User: What surface does this minibinder cover on its target, a DUF1499 domain-containing protein from Rhodobacterales?

Target sequence: MIAGLGAGLAAAGVVAYVRLAPVDPARWHRPPPQQVHGDAGTVQGAVRDFAGVSLEQMDRIARAWPRTRPIAGSPGEGLVTYESRSAWIGFPDYTTLQAVPGGVRAHARQRFGRSDLGVNQARLDAWAAQLAGDR

Starting binder: SKKEKIAKLMKQMMAEKIQALLEVAKEFLEEVEKAEEESGEPVTKEQFEEILDKKAGKLKDKIVKIEEKYKKKAKNQ

Modelled complex:
Amino acid sequence: MIAGLGAGLAAAGVVAYVRLAPVDPARWHRPPPQQVHGDAGTVQGAVRDFAGVSLEQMDRIARAWPRTRPIAGSPGEGLVTYESRSAWIGFPDYTTLQAVPGGVRAHARQRFGRSDLGVNQARLDAWAAQLAGDR
Amino acid sequence: SKKEKIAKLMKQMMAEKIQALLEVAKEFLEEVEKAEEESGEPVTKEQFEEILDKKAGKLKDKIVKIEEKYKKKAKNQ
Repeated sequence: MIAGLGAGLAAAGVVAYVRLAPVDPARWHRPPPQQVHGDAGTVQGAVRDFAGVSLEQMDRIARAWPRTRPIAGSPGEGLVTYESRSAWIGFPDYTTLQAVPGGVRAHARQRFGRSDLGVNQARLDAWAAQLAGDR
Repeated sequence: SKKEKIAKLMKQMMAEKIQALLEVAKEFLEEVEKAEEESGEPVTKEQFEEILDKKAGKLKDKIVKIEEKYKKKAKNQ
């Protein structure tokens, strides 16, 4: 019991840190990188252009997405950043949407860890499917 | 049934995730202890948070890898 209590308290501490660690919105609220050959900006997430849609349309999808909330910006400002948290531990990912000529550019990436193994790309793919699937 | 096989895989995945959390928690305690032994003083708040940040990242890497593993197993059912 006592040894398990120590490990349990430490585990609770790690989880609490993930959920409560301070976030500087200005650090994450940056224009998405331009897609140039793709080799310089592919770190821990995904960048994607959405043609023929407005930032307001994408803002509605993001705000309705599970465990996702805006943390900076607005559609009127042309740049919005959202935090999405995983269901169990609550690990945050950040998505920034920028209004650009002809549509919206998105940059989604994780805060913790070295590789997201495609999780952020999958979320942007799901948002694309939501935009297309109004039938 | 396929439903029963998927449910078993999800239970196995959760068990692995819990194990990863406990392993990282143990590593966190060990790293704090090592830092205090080396300095002879309690860790500062800054050191504590740096160790936590590192362990949160390690935990995320483990969980994402576990989830991908079980996604593949479920797909093969």

Advisor: Two binder helices cover a largely nonpolar surface: a target helix running through A10, A11, V14 and Y17, the aromatic residues W88 and F91, and a loop from F112 to L117. All structures and binding changes here are computational predictions, with no measurement to confirm them.

User: What does A56F do to the starting binder?

Advisor: A56, on the second helix, rests against target Y17 and F112. Predicted binding is greatly reduced, and the variant has no reliable placement on the target. A methyl group fits beside those rings, whereas a phenyl ring probably collides with them.

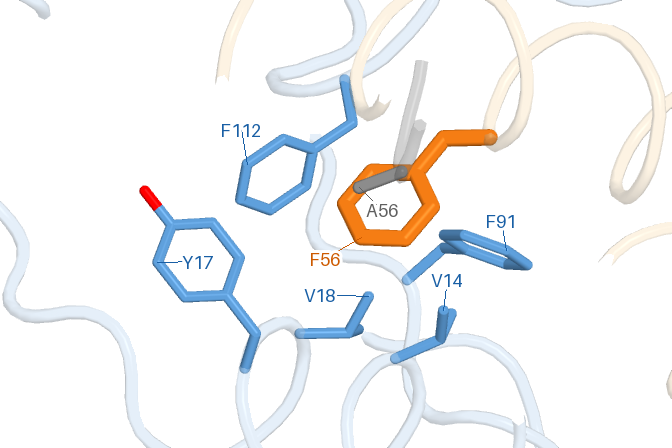
A56F near target Y17, F91 and F112, with the old side chain gray, the new one orange and target residues blue. Only one of the repeated predictions is pictured each time, with dashes for its possible hydrogen bonds; the text goes by what most predictions agree on, which may be fewer bonds.

User: And A25G?

Advisor: A25, on the first helix, lies against target A10 and A11. Predicted affinity increases, so this variant becomes the working design. G25 only grazes target A7, A10 and A11, while binder L29 gains target G6 and binder I63 loses target W88. Removing the methyl may let the binder and target helices settle closer, outweighing glycine's usual cost to helix stability.

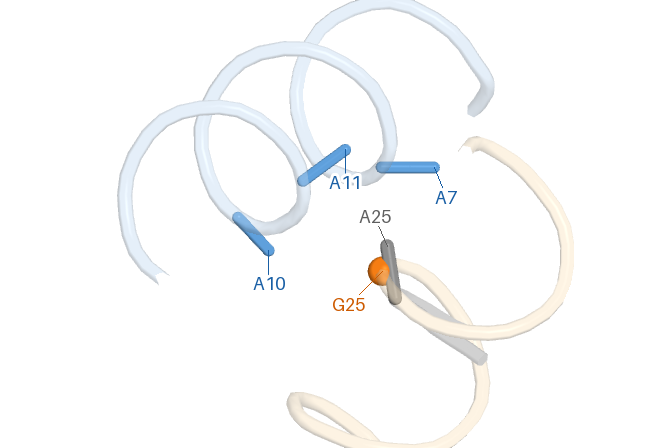
A25G beside target A7, A10 and A11.

User: What about L29F, one turn along?

Advisor: L29 contacts target G6 and A10. The variant underperforms in silico, so leucine stays. F29 loses G6 and hardly reaches A10, suggesting that a rigid ring fits this shallow surface less well.

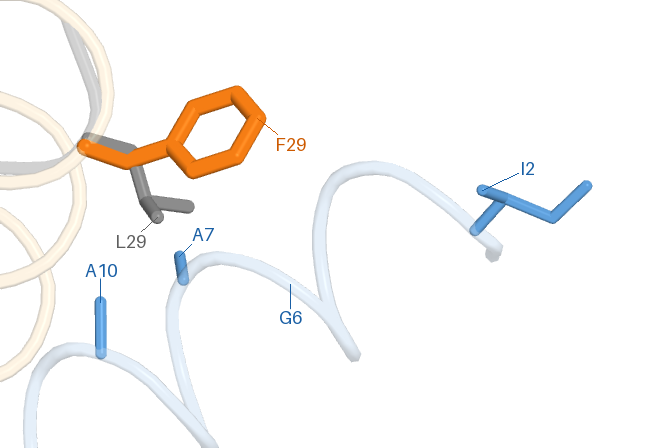
L29F near target G6, A7 and A10.

User: How does G25L compare with the working design?

Advisor: G25 just brushes target A7, A10 and A11. The substitution brings a large predicted loss, and no dependable bound arrangement emerges. With glycine ahead of alanine and leucine far behind, the likely explanation is lack of room between the helices.

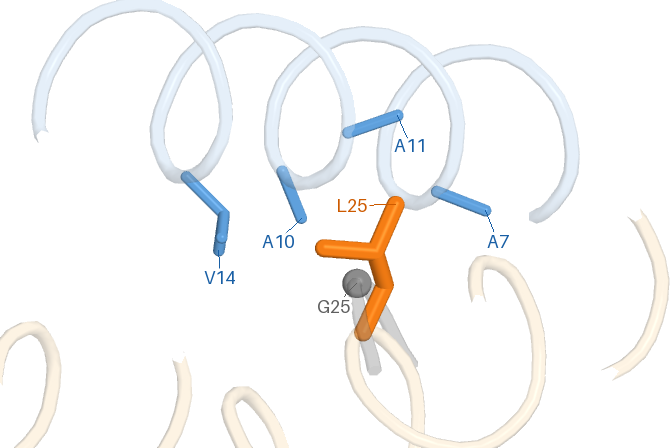
G25L facing target A7, A10, A11 and V14.

User: What happens with E33D?

Advisor: E33, on the first helix, has no lasting target contact. Predicted binding is essentially unchanged, and glutamate stays. D33 makes no stable contact either. Elsewhere, the salt bridge from binder K60 to target D93 disappears, hinting that it contributes little.

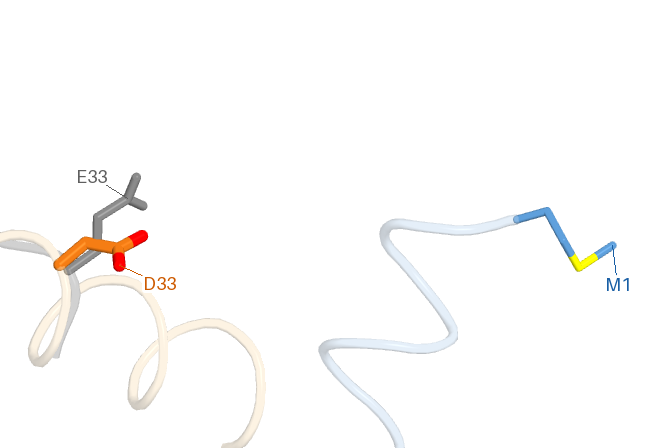
E33D with target M1.

User: And K60H?

Advisor: K60, on the second helix, touches target F91, F112 and G113, hydrogen-bonds to Q110 and forms that salt bridge with D93. Predicted binding is improved, and H60 joins G25 in the working design. Histidine contacts target F91, Q110, F112 and G113 and hydrogen-bonds to the F112 backbone, while binder I63 picks up target F91. A compact polar ring plausibly suits these aromatic neighbors and the exposed backbone better than a flexible lysine, even without the salt bridge.

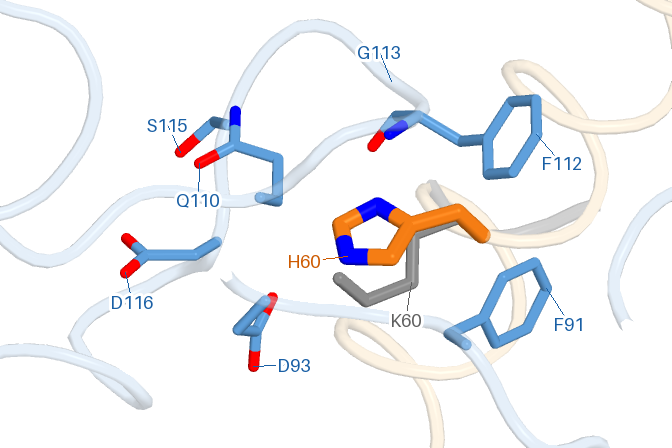
K60H among target F91, D93, Q110, F112 and G113.

User: What does E33A do?

Advisor: E33 still has no regular partner on the target. Predicted affinity holds level, so the substitution is not kept. A33 also stays clear, and binder L21 loses target W88 without apparent cost. Neither charge nor length seems important at position 33.

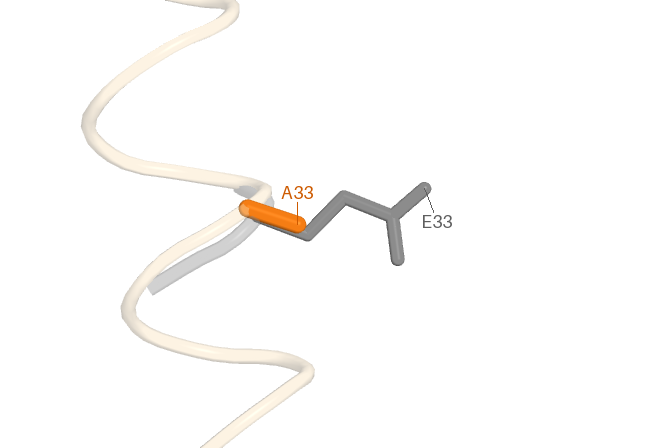
E33A, with no target residue close enough to show.

User: How about E49A?

Advisor: E49, on the second helix, skims target Y17. There is no clear predicted gain or loss, and the working design stands. Alanine keeps the same faint contact, so the carboxylate probably adds little.

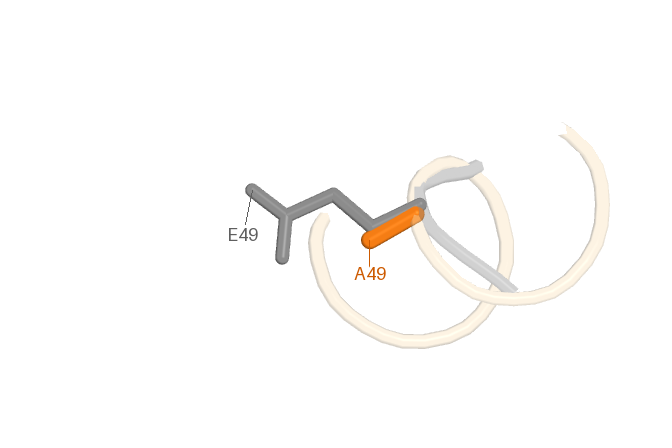
E49A, with no target residue near enough to draw.

User: What comes of I18V?

Advisor: I18, on the first helix, leans on target W88. The variant performs about equally in silico and is set aside. Valine still reaches W88, so the extra carbon appears dispensable. A contact between binder V24 and target V14, present in the working design, drops out.

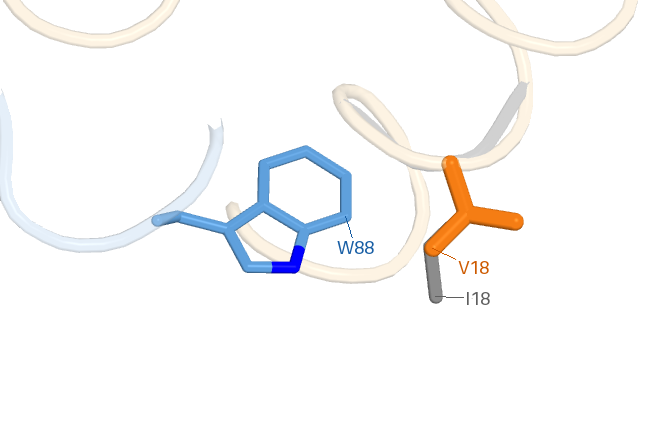
I18V against target W88.

User: And E46D?

Advisor: E46, on the second helix, does not consistently touch the target. Predicted binding is about the same, and E46 remains. Aspartate is equally detached, so shortening this acid presumably alters nothing the target meets.

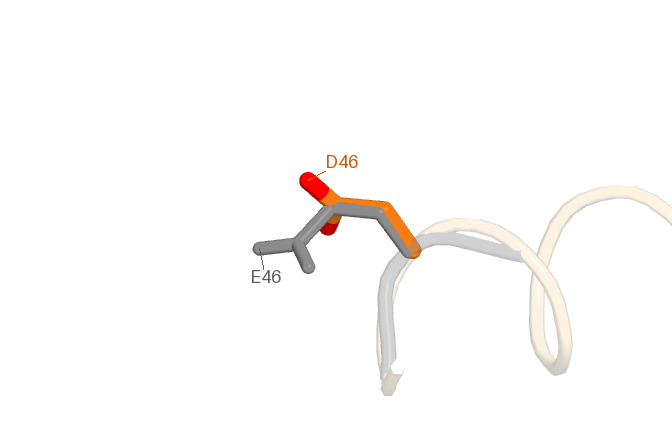
E46D, with no target residue within drawing range.

User: What about F28L?

Advisor: F28, on the first helix, makes marginal contact with target A10. Predicted affinity hardly moves, so phenylalanine is retained. Leucine sits more firmly against A10, but that extra contact seems too minor to matter.

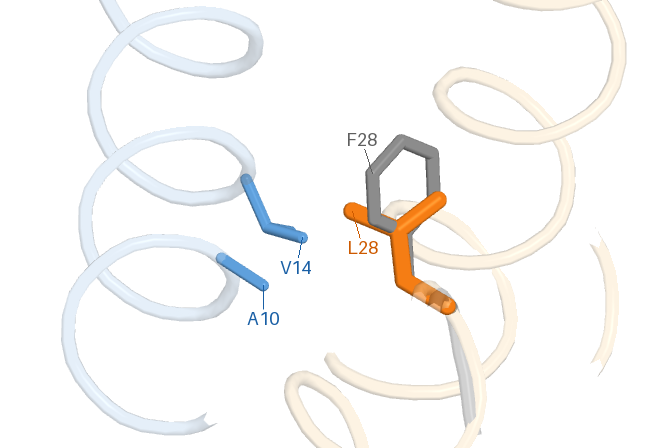
F28L beside target A10 and V14.

User: How does a polar substitution, I18Q, fare?

Advisor: I18 offers target W88 a purely hydrocarbon surface. Predicted binding is effectively unchanged, and isoleucine stays. Glutamine also touches W88, perhaps through its methylene groups, and binder V24 again loses target V14. Position 18 appears to accept varied chemistry.

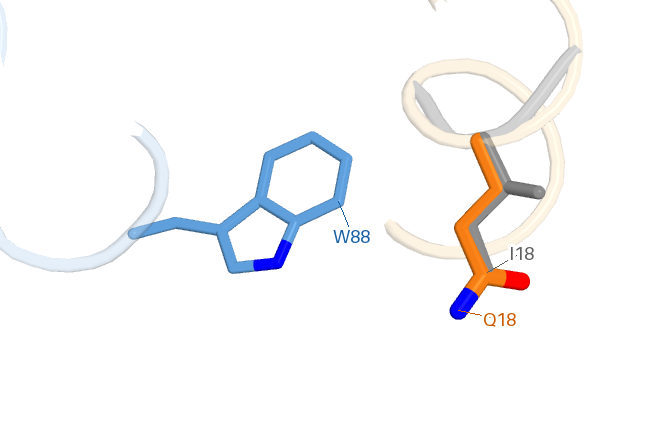
I18Q next to target W88.

User: What does V24I do?

Advisor: V24, on the first helix, meets target V14. The variant ties with the working design in silico and is not adopted. Isoleucine preserves the contact, suggesting room for another carbon but no reward for it.

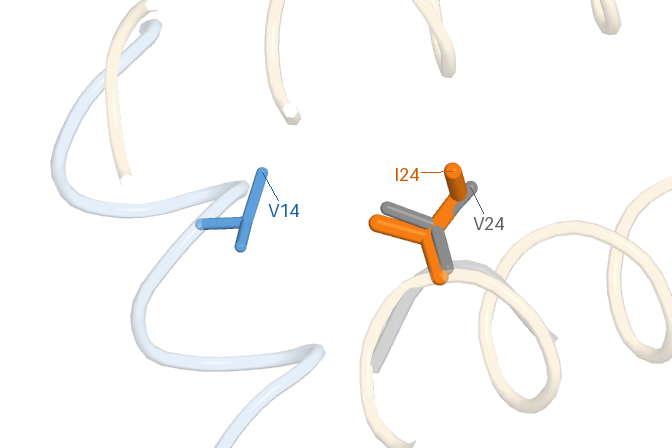
V24I against target V14.

User: And H60D?

Advisor: H60 nestles among target F91, Q110, F112 and G113, hydrogen-bonding to the F112 backbone. Predicted affinity decreases sharply, so histidine stays. The binder shifts, and D60 retains only F91 and F112, without the hydrogen bond. Binder D53 loses its hydrogen bond to target Y17, and binder V24 and I63 lose target V14 and F91, respectively. Aspartate normally cannot donate a hydrogen bond as lysine and histidine can, and its charge is probably unwelcome near aromatic rings and target D93 and D116.

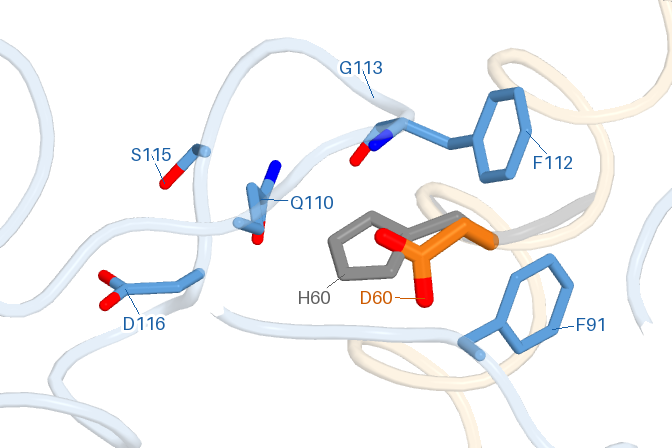
H60D among target F91, Q110, F112, G113 and D116.

User: What happens with I63L?

Advisor: I63, on the second helix, contacts target F91. Predicted binding shows no real change, and I63 is kept. Leucine turns to target W88 and I89 instead, while binder A56 loses target Y17. One set of nonpolar contacts may simply replace another.

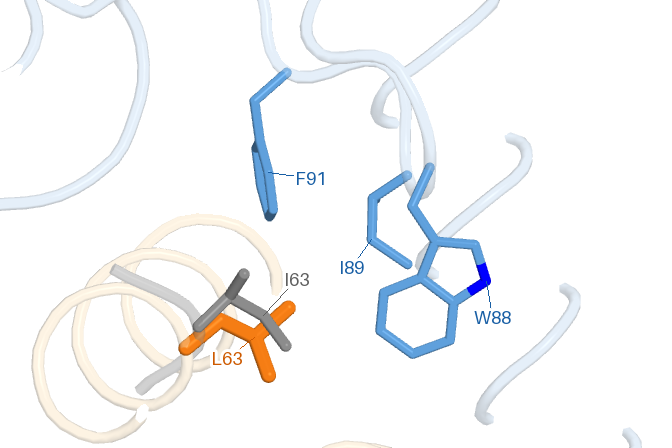
I63L near target W88, I89 and F91.

User: How about K26M?

Advisor: K26, on the first helix, lightly touches target A7. Predicted affinity is much the same, leaving lysine in place. Methionine lies against target A3 and A7, and the contacts do not explain why this brings no benefit.

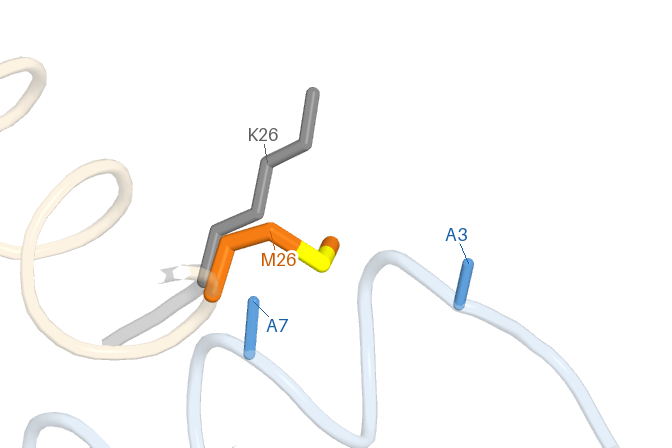
K26M beside target A3 and A7.

User: What does A56W do?

Advisor: A56 is tucked against target Y17 and F112. The variant underperforms by a wide margin in silico and is dropped. As with phenylalanine, no trustworthy binding position is found, which again points to crowding.

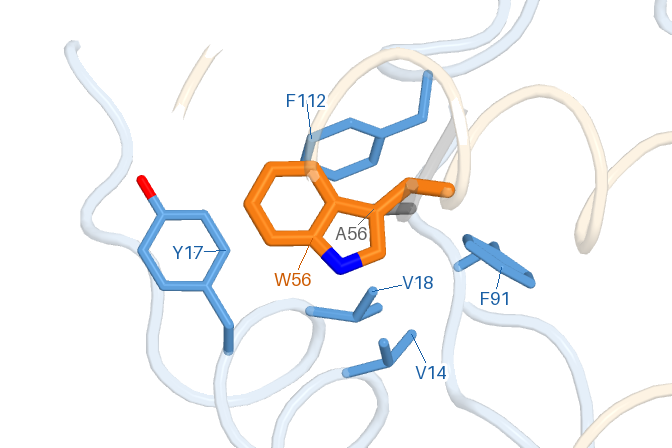
A56W near target V14, Y17, V18, F91 and F112.

User: And V24F?

Advisor: V24 supplies a small, branched contact to target V14. The result is a large predicted loss, so valine remains. F24 has no stable target contact, although binder D61 gains a hydrogen bond to the target S115 backbone and binder K65 reaches target L117. The ring probably cannot fit where valine and isoleucine do, and those distant gains do not compensate.

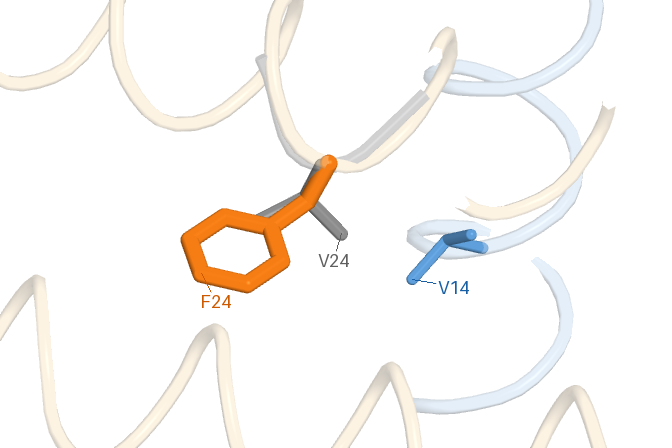
V24F with target V14.

User: Which design comes out best overall?

Advisor: It is A25G+K60H, which far outperforms the starting binder in silico and has a confidently modelled interface.

Its sequence: SKKEKIAKLMKQMMAEKIQALLEVGKEFLEEVEKAEEESGEPVTKEQFEEILDKKAGKLHDKIVKIEEKYKKKAKNQ

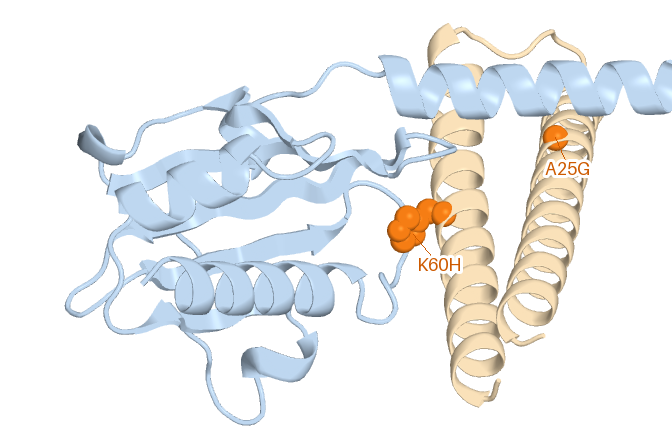
The final complex, with the target pale blue, the binder pale orange and the changed positions as orange spheres.

User: What does this target want from a binder?

Advisor: The predictions favor a close fit with little added bulk. Against the target helix, they favor glycine at binder position 25, leucine at 29 and valine or isoleucine at 24. On the binder's second helix, they favor alanine at 56 beside target Y17 and F112, and histidine at 60, where it can hydrogen-bond to the target loop's backbone.

Binder M14, K17, I18 and L21 cover target W88, binder L52 and D53 hold target Y17, binder L59 and I63 meet target F91, and binder D61 and V64 engage the loop. Of these, only 18 and 63 are varied, and both tolerate the replacements tried, as do the peripheral positions 26, 28, 33, 46 and 49. The predictions argue against aromatic rings at 24, 29 and 56, leucine at 25 and aspartate at 60.